The target is the molybdenum cofactor biosynthesis protein from Corynebacterium.

Target sequence: MHIKSAIIVVSDRISTGTRENKALPLLQRLMSDELQDYSYELISEVVVPEGYDTVVEAIATALKQGARFIITAGGTGIRAKNQTPEATASFIHTRCEGLEQQILIHGSTHTHLAGLSRGIVGVTGRDDHAALIVNAPSSSGGITDTWAVISPVIPNIFEGLDAS

Starting binder: SSLSKADKKKIKKLEKLIAKNEKRIEDNKKRVAELEASGEDPDELKEAKYSVESAKRVIARAEKKIEKIEAS

A model of the two together, with the target as the first chain:
């Protein structure tokens, strides 16, 4: 199994340099630490501002570069600029709603605010070219919660897509 | 049955991975103790606790892979 991966951080404040980008180093470490015994390749790491068009462009670019696992961090809340789920939905063929629910349940054990997140988990198709796209919140705790649910099943997802 | 040269190389890589993750467990258990004592950073505490559990999972997968290679 060889998976090209991308990280997309969605934040106005990180994009302008007014906030430290803790999301990117955390995701890099989680991928490196847990996917060591699988072939993975992090091919893209970007920070983009909030907004529908900016997130669509970032996801489209990652897909064109051959990323099959894309994780976003940020833009999943209810503020008007929070458009990451809407942008993501434009690429999704099949949603993994059970995983979305597991993430919310897992996060709810730590904070009642977990239910405000609107993150999507889904695949762009059902074949060996399809990508998995996962939306995480911007906070380190939210990223960790999302990863804890998703990472154990990443191999099963790609085994299923590649068997198509 | 005898192990091929390629199989021996795979096992060595998996053993190095196990040792690396045993050290991750040790380091992060110390980190958890420090963060619990200070009480200052709940997100870092969550990350450290997760790192212990993820390292255990990596070790278990690597051990299973070694068993499969040795059984074939």
């Amino acid at each position: 199994m060889h998976i090209k991966s991308a990280i997309i951080v969605v934040s106005d404040r990180i994009s302008t340099g007014t906030r430290e980008n803790k999301a990117l180093p955390l995701l890099q470490r989680l991928m490196s630490d847990e996917l060591q015994d699988y072939s993975y390749e992090l091919i893209s790491e970007v920070v983009v501002p909030e907004g529908y068009d900016t997130v669509v462009e970032a996801i489209a670019t990652a897909l064109k570069q051959g990323a099959r696992f894309i994780i976003t961090a940020g833009g999943t809340g209810i503020r008007a600029k929070n458009q990451t789920p809407e942008a993501t939905a434009s690429f999704i063929h099949t949603r993994c709603e059970g995983l979305e629910q597991q993430i919310l349940i897992h996060g709810s054990t730590h904070t009642h605010l977990a239910g405000l997140s609107r993150g999507i988990v889904g695949v762009t198709g059902r074949d060996d070219h399809a990508a998995l796209i996962v939306n995480a919140p911007s906070s380190s705790g939210g990223i960790t919660d999302t990863w804890a649910v998703i990472s154990p099943v990443i191999p099963n997802i790609f085994e299923g897509l590649d068997a198509s | 049955s005898s192990l091929s040269k390629a199989d021996k190389k795979k096992i060595k890589k998996l053993e190095k991975l196990i040792a690396k993750n045993e050290k991750r467990i040790e380091d992060n258990k110390k980190r958890v103790a420090e963060l619990e004592a200070s009480g200052e950073d709940p997100d870092e505490l969550k990350e450290a606790k997760y790192s212990v559990e993820s390292a255990k999972r990596v070790i278990a997968r690597a051990e299973k892979k070694i068993e499969k290679i040795e059984a074939s």

All structures and outcomes here are computed predictions, and no affinity was measured.

## Design 1: L17V

With L17V, the binder was predicted to bind about as tightly as the starting design, the first incumbent. L17, in helix 1, had rested against the target's Q36 and D37. The shorter valine only grazed Q36, and the binder's K20 lost its hydrogen bond to that residue. These contacts apparently mattered little, but leucine stayed.

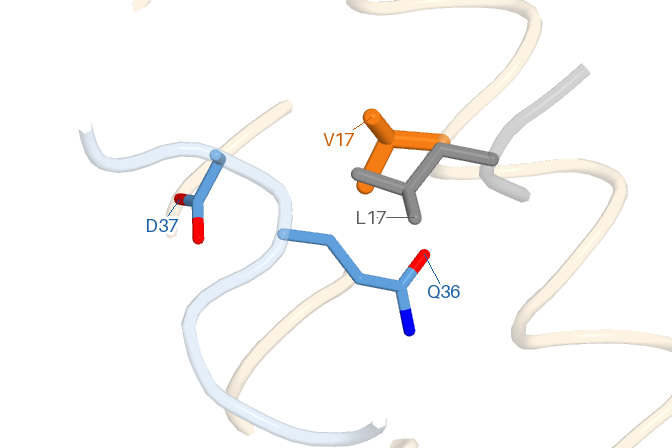
L17V near the target's Q36 and D37, with the old side chain gray, the new one orange and target residues blue. Here and below, any dashes link polar atoms that lie close in one sampled model; the description keeps to bonds found in a majority of the models.

## Design 2: L17K+K46Y+A48P

L17K+K46Y+A48P was predicted to bind more weakly, and the complex could not be modelled reliably. In helix 2, K46 had touched the target's H110, G141 and T144 and formed a salt bridge with D145, which tyrosine cannot make. A48 had no regular contact, but proline can disturb a helix. Either change, or the charge replacing L17, could have been responsible.

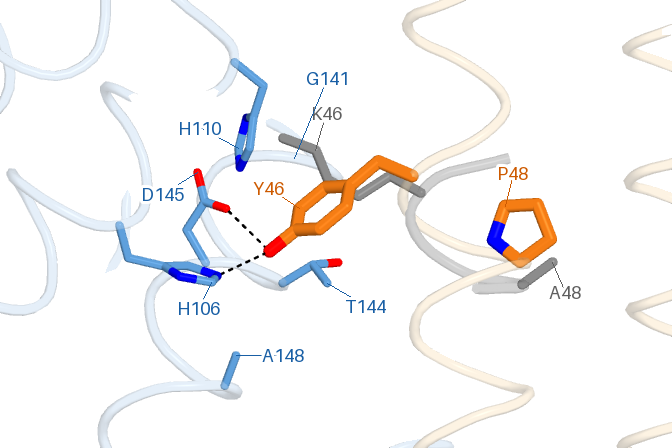
K46Y+A48P with target residues including H110, T144 and D145.

## Design 3: K46S+S51E+R57K

Predicted binding was far weaker for K46S+S51E+R57K, with no dependable placement on the target. All three mutations lay in helix 2. Serine removed the charge that had paired with the target's D145, and lysine replaced the arginine paired with its E34. S51 had only brushed the target's R29, and a glutamate there might also clash in charge with its D33. Their effects could not be separated.

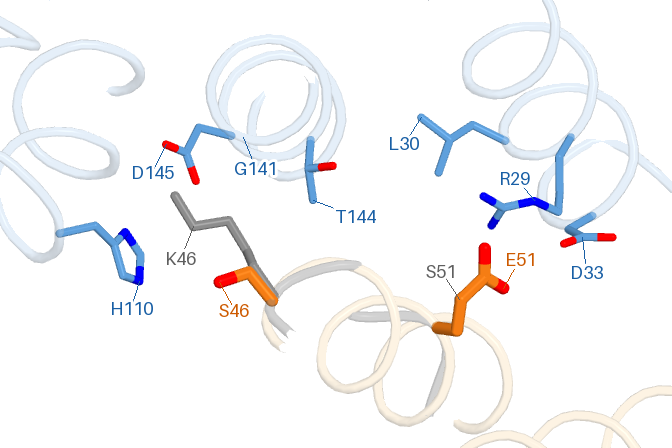
K46S+S51E laid onto the earlier design's pose, with the target's R29, D33 and D145.

## Design 4: K46F

K46F left predicted binding essentially unchanged. Phenylalanine kept contact with the target's H110 and T144 but gave up G141 and the D145 salt bridge. Elsewhere, the binder's R57 reached the target's P152, and N21 took over from K20 in hydrogen bonding to the target's Q36. The salt bridge therefore looked dispensable, though the incumbent kept its lysine.

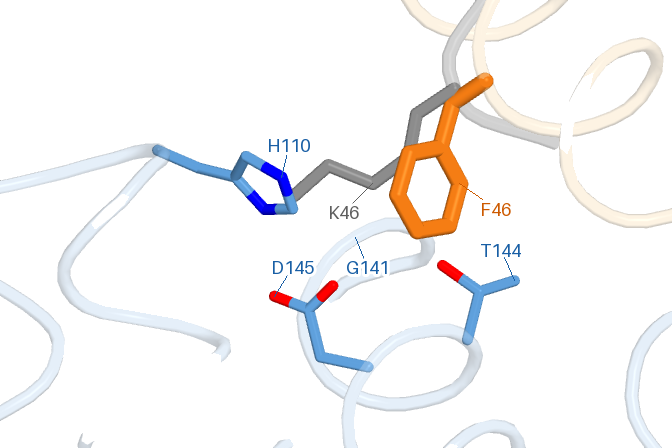
K46F beside the target's H110, G141, T144 and D145.

## Design 5: D43N+S51W

The D43N+S51W design was predicted to bind more weakly, and its position on the target was uncertain. D43, in helix 2, had sat against the target's S140, and asparagine kept its size while removing the charge. Tryptophan added considerable bulk near the target's R29. Crowding is plausible, but neither mutation was tested alone.

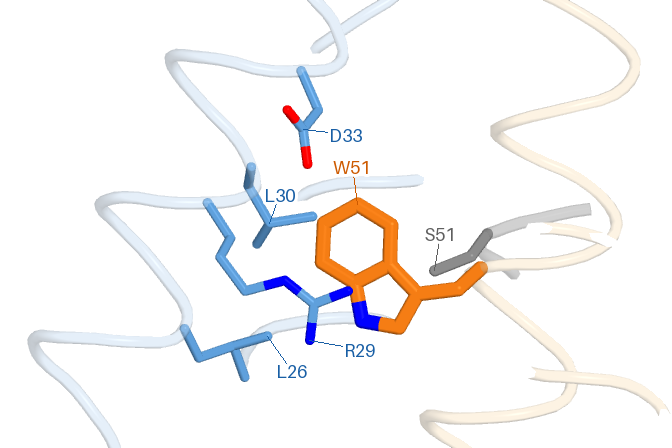
S51W near the target's L26, R29, L30 and D33.

## Design 6: S54Y

S54Y alone was predicted to bind far more weakly. The small serine in helix 2 had nestled against the target's E34 and hydrogen bonded to it. No reliable complex emerged with tyrosine, so the explanation is an inference: the helix probably runs too close to the target here to admit a ring.

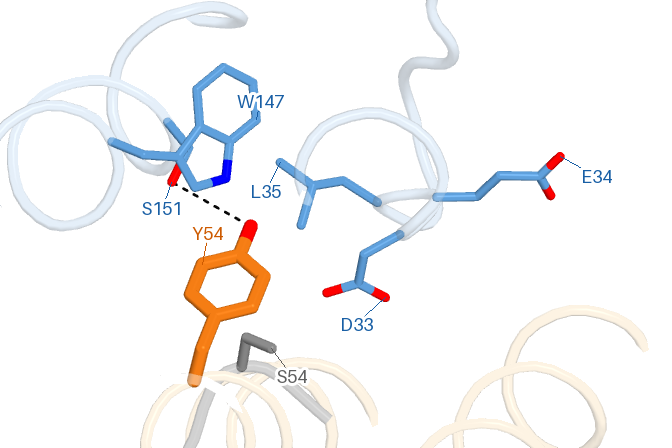
S54Y among target residues including E34, W147 and S151.

## Design 7: K20R+E47K+K65I

For K20R+E47K+K65I, the prediction was much weaker binding, without a trustworthy structure. E47, in helix 2, had lain against the target's L26 and paired with R29, so lysine would put like charges together. Farther along that helix, isoleucine could not replace K65's salt bridge and backbone hydrogen bond with the target's D37. K20R, facing the target's Q36, was chemically milder, but no mutation could be singled out.

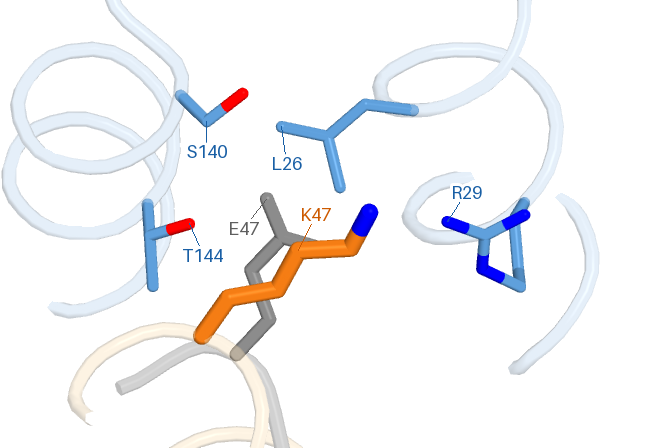
E47K with the target's L26, R29, S140 and T144.

## Design 8: K46E

The charge reversal K46E was predicted to bind far more weakly, and the binder found no well-defined position. Glutamate replaced the lysine that had paired with the target's D145. Since neutral phenylalanine had been tolerated, repulsion between the acids is a likelier explanation than the missing salt bridge.

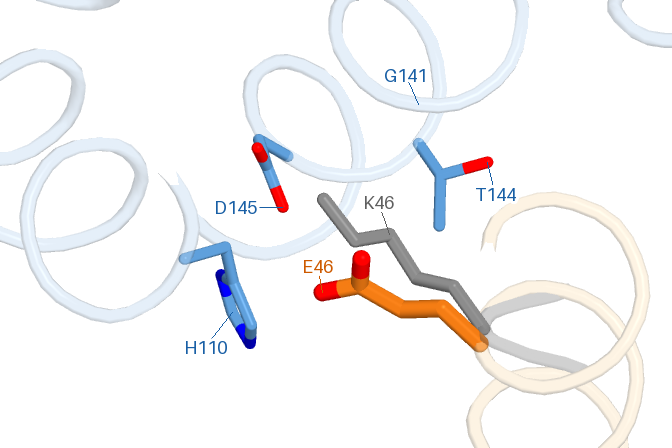
K46E laid onto the earlier design's pose, beside the target's H110, T144 and D145.

## Design 9: R57N

Weaker binding was predicted for R57N, whose complex remained uncertain. R57 had formed a salt bridge from helix 2 to the target's E34. Asparagine is neutral and much shorter, so this position probably needed arginine's charge, its reach or both.

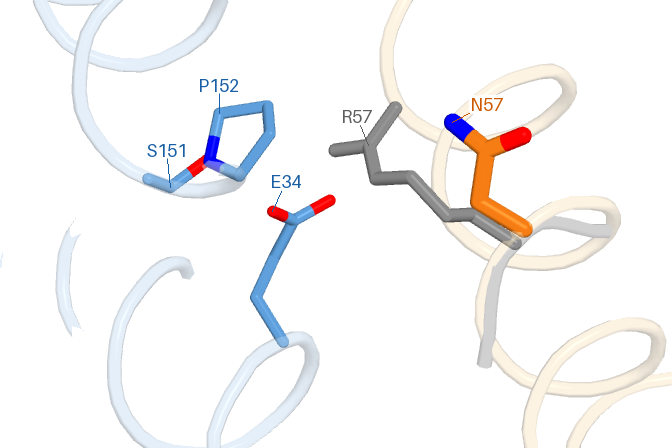
R57N with the target's E34, S151 and P152.

## Design 10: S1M+R61K

S1M+R61K was also predicted to bind more weakly and gave no dependable structure. S1, at the binder's N-terminus, had no lasting target contact. R61, in helix 2, had hydrogen bonded to the backbone of the target's E34, paired with D37 and leaned on Y38. Lysine keeps the charge but lacks the flat guanidinium group that can serve several partners at once, making R61K the likelier, though unproven, cause.

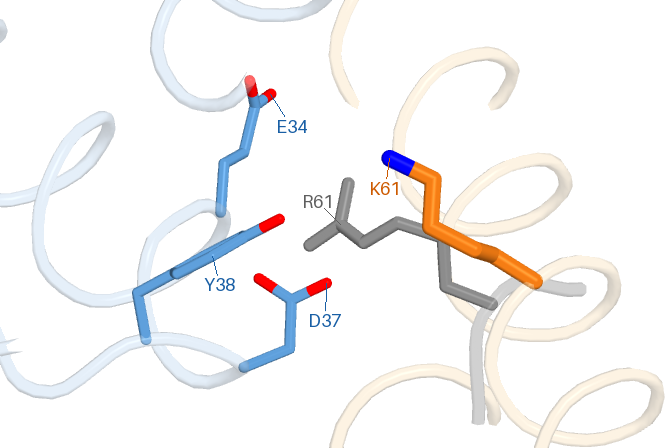
R61K beside the target's E34, D37 and Y38.

## Design 11: A62Q

A62Q was predicted to bind far more tightly and became the incumbent. The alanine, in helix 2, had made no consistent contact, whereas glutamine reached the target's D37, lay against it and formed a hydrogen bond. A longer side chain with an amide donor seems well suited to this acidic loop.

Other binder residues adjusted as well. V58 met the target's E34, R57 met its P152, and N21 replaced K20 as the hydrogen bond partner of its Q36. Those last two shifts had also accompanied K46F without benefit, which points to the glutamine's own contact as the main gain.

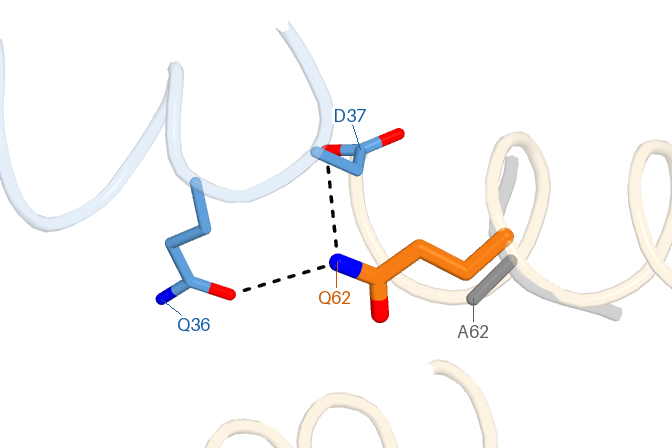
A62Q next to the target's Q36 and D37.

## Design 12: K10E+K46A+V58L

Against the new incumbent, K10E+K46A+V58L was predicted to bind much more weakly. Position 10, in helix 1, stayed clear of the target. Alanine at 46 lost the salt bridge to the target's D145 and only skimmed T144, while leucine at 58 touched Q36 as well as E34. The binder's Y50 traded its hydrogen bond to the target's S151 for one to W147, and both Y50 and S54 fitted less closely against the target's E34. Helix 2 may have shifted, but the responsible mutation was unclear.

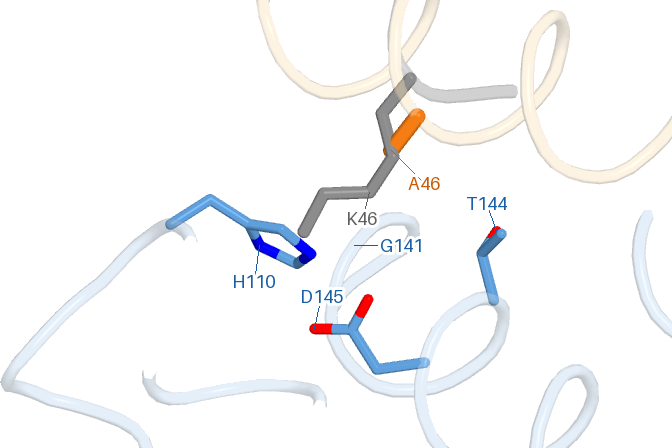
K46A with the target's H110, G141, T144 and D145.

## Design 13: Y50L

Y50L made no real difference to predicted binding and was not retained. Y50, in helix 2, had covered the target's L30, E34, T144, W147 and A148, hydrogen bonding to E34 and S151. Leucine kept only T144 and A148. However, the binder's R57 now hydrogen bonded to the target's S151, and R61 formed a salt bridge with its E34. The arginines may have compensated by taking over the tyrosine's polar partners.

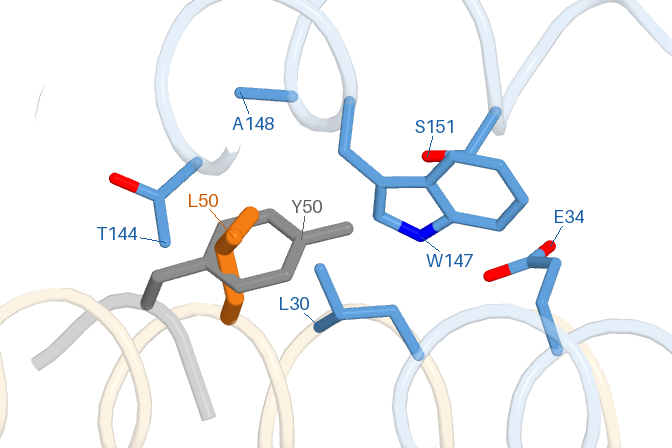
Y50L among target residues including L30, T144, W147 and A148.

## Design 14: K46A+Y50L

Together, K46A+Y50L were predicted to bind more tightly, and this design became the incumbent. A46 touched only the target's T144, giving up H110 and the D145 salt bridge. L50 reached the target's L30 and W147 as well as T144 and A148. The new R57 and R61 interactions from design 13 reappeared, although the binder's K65 lost its salt bridge with the target's D37.

Because Y50L alone had been neutral, K46A supplied the gain in this setting. Trimming the lysine may have let leucine settle deeper into the largely hydrophobic patch. The benefit need not be general, since design 12 had also carried K46A, alongside Y50 and other mutations.

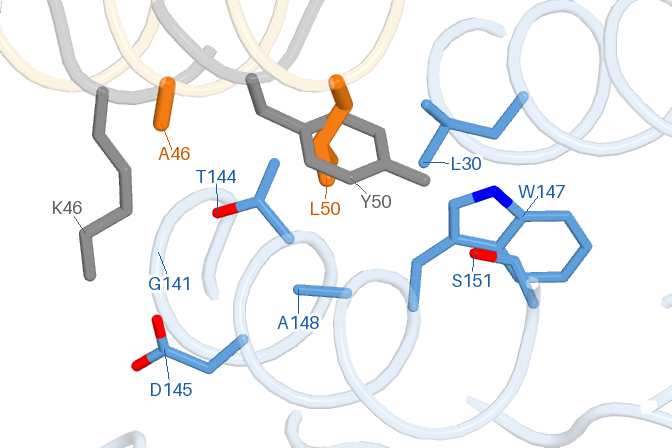
K46A+Y50L with target residues including L30, T144, D145 and W147.

## Design 15: S38A+V58L

The pair S38A+V58L was predicted to bind far more weakly. Position 38, in helix 1, was away from the target before and after. Leucine at 58 touched the target's Q36 and D37, just as valine had in the incumbent, and the binder's A46 lost contact with the target's T144. Such small changes did not explain so large a drop.

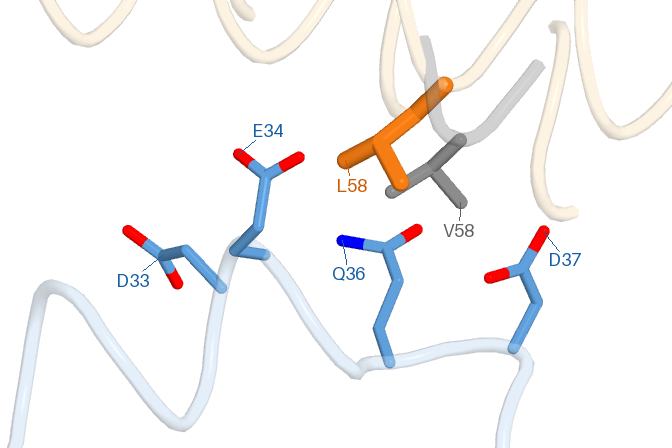
V58L near the target's D33, E34, Q36 and D37.

## Design 16: E40K+K56P+E70K

Tighter binding was predicted for E40K+K56P+E70K, which took over as incumbent. Position 40 lay in the loop between the helices, and 56 and 70 in helix 2; none had regular target contact before or after. Even so, the binder's Q62 gained a hydrogen bond to the target's Q36, and K65 regained its D37 salt bridge and met Y38. Meanwhile, the binder's A46, L50 and S54 loosened their hold on the target's T144, L30 and E34, respectively.

The added positive charge may have suited this acidic site, or proline may have bent the helix slightly. Neither idea was tested separately.

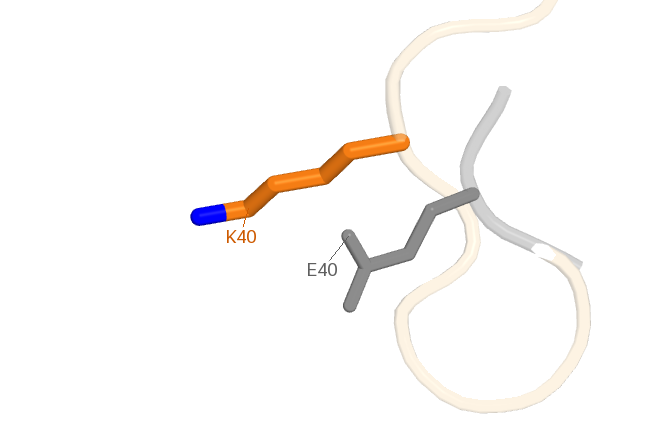
E40K, with no target residue close enough to be drawn.

## Design 17: V58L

On its own, V58L was predicted to bind about as tightly as the incumbent, so valine stayed. V58 now only skirted the target's D33, E34, Q36 and D37. Leucine pressed against E34, but the binder's R57 lost its hydrogen bond to the target's S151, perhaps cancelling any gain. With a different background here, this result could not settle leucine's role in designs 12 and 15.

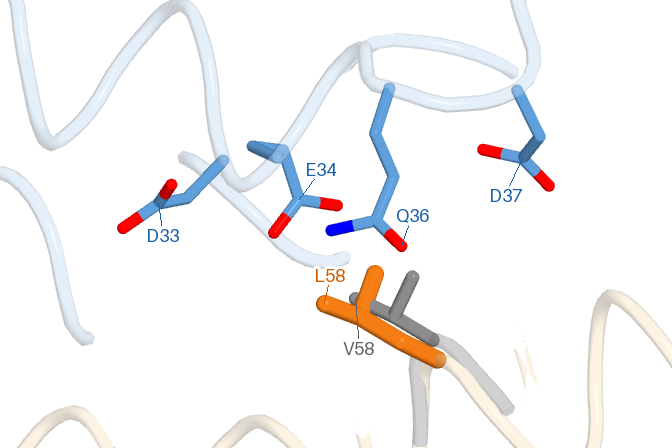
V58L beside the target's D33, E34, Q36 and D37.

## Design 18: L17N+A46N+V58N

L17N+A46N+V58N was predicted to bind more weakly. N17 lost leucine's contacts with the target's Q36 and D37, while N46 rested on T144. N58 touched Q36 and hydrogen bonded to the backbone of the target's D33 and E34, and the binder's S51 and S54 also bonded to D33. However, R61 and K65 lost their salt bridges to the target's D37, and R57 its bond to S151. The new hydrogen bonds apparently did not make up for the losses.

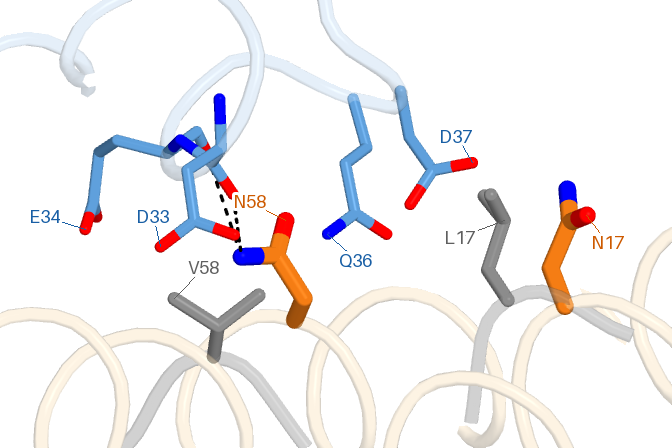
L17N+V58N around the target's D33, E34, Q36 and D37.

## Design 19: L14F+R24N

With L14F+R24N, both in helix 1, predicted binding weakened. Phenylalanine at 14 only brushed the target's D37, as leucine had. R24 had lain against the target's D33 and formed a salt bridge, whereas asparagine made no lasting contact. The binder's L17 also slipped off the target's Q36, while V58 moved onto it. The lost salt bridge is the likeliest cause, although R24N was not isolated.

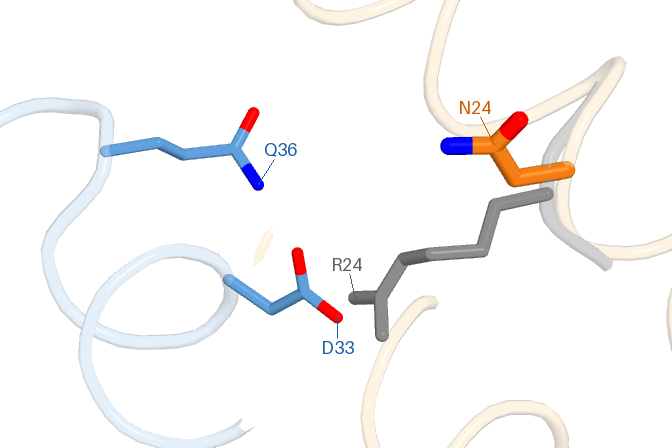
R24N near the target's D33 and Q36.

## What the predictions favor

The best was design 16, carrying E40K+K46A+Y50L+K56P+A62Q+E70K. It had a confidently modelled interface and was predicted to bind far more tightly than the starting binder.

Final binder: SSLSKADKKKIKKLEKLIAKNEKRIEDNKKRVAELEASGKDPDELAEAKLSVESAPRVIARQEKKIEKIKAS

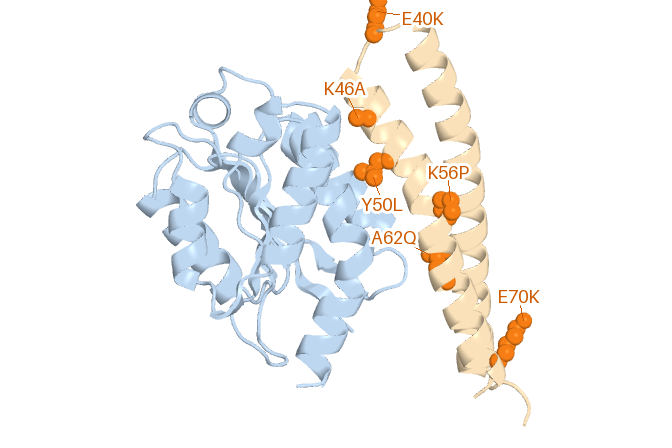
The final complex, with the target pale blue, the binder pale orange and side chains that differ from the start as orange spheres.

The predictions favor long, positive or hydrogen-bonding side chains facing the target's stretch from D33 to Y38. On helix 2, R57 paired with the target's E34 and reached S151 and P152, while R61 and K65 engaged its D37 and Y38. Q62, bonded to the target's Q36 and D37, was the clearest single improvement. Helix 1 supported them with R24 at the target's D33, N21 at its Q36 and L17 against that same loop.

Earlier along helix 2, the predictions favor leucine at 50 against the target's T144, W147 and A148, combined with alanine at 46. The binder's acidic E47 complemented the target's R29, and D43 sat against its S140, though neither was tested alone.

The clearest things to avoid are an acid at 46, a bulky ring at 54 and a short neutral residue at 57. Designs that replaced R24, E47, R61 or K65 were also predicted to bind more weakly, always alongside other mutations, so keeping those side chains is the cautious choice.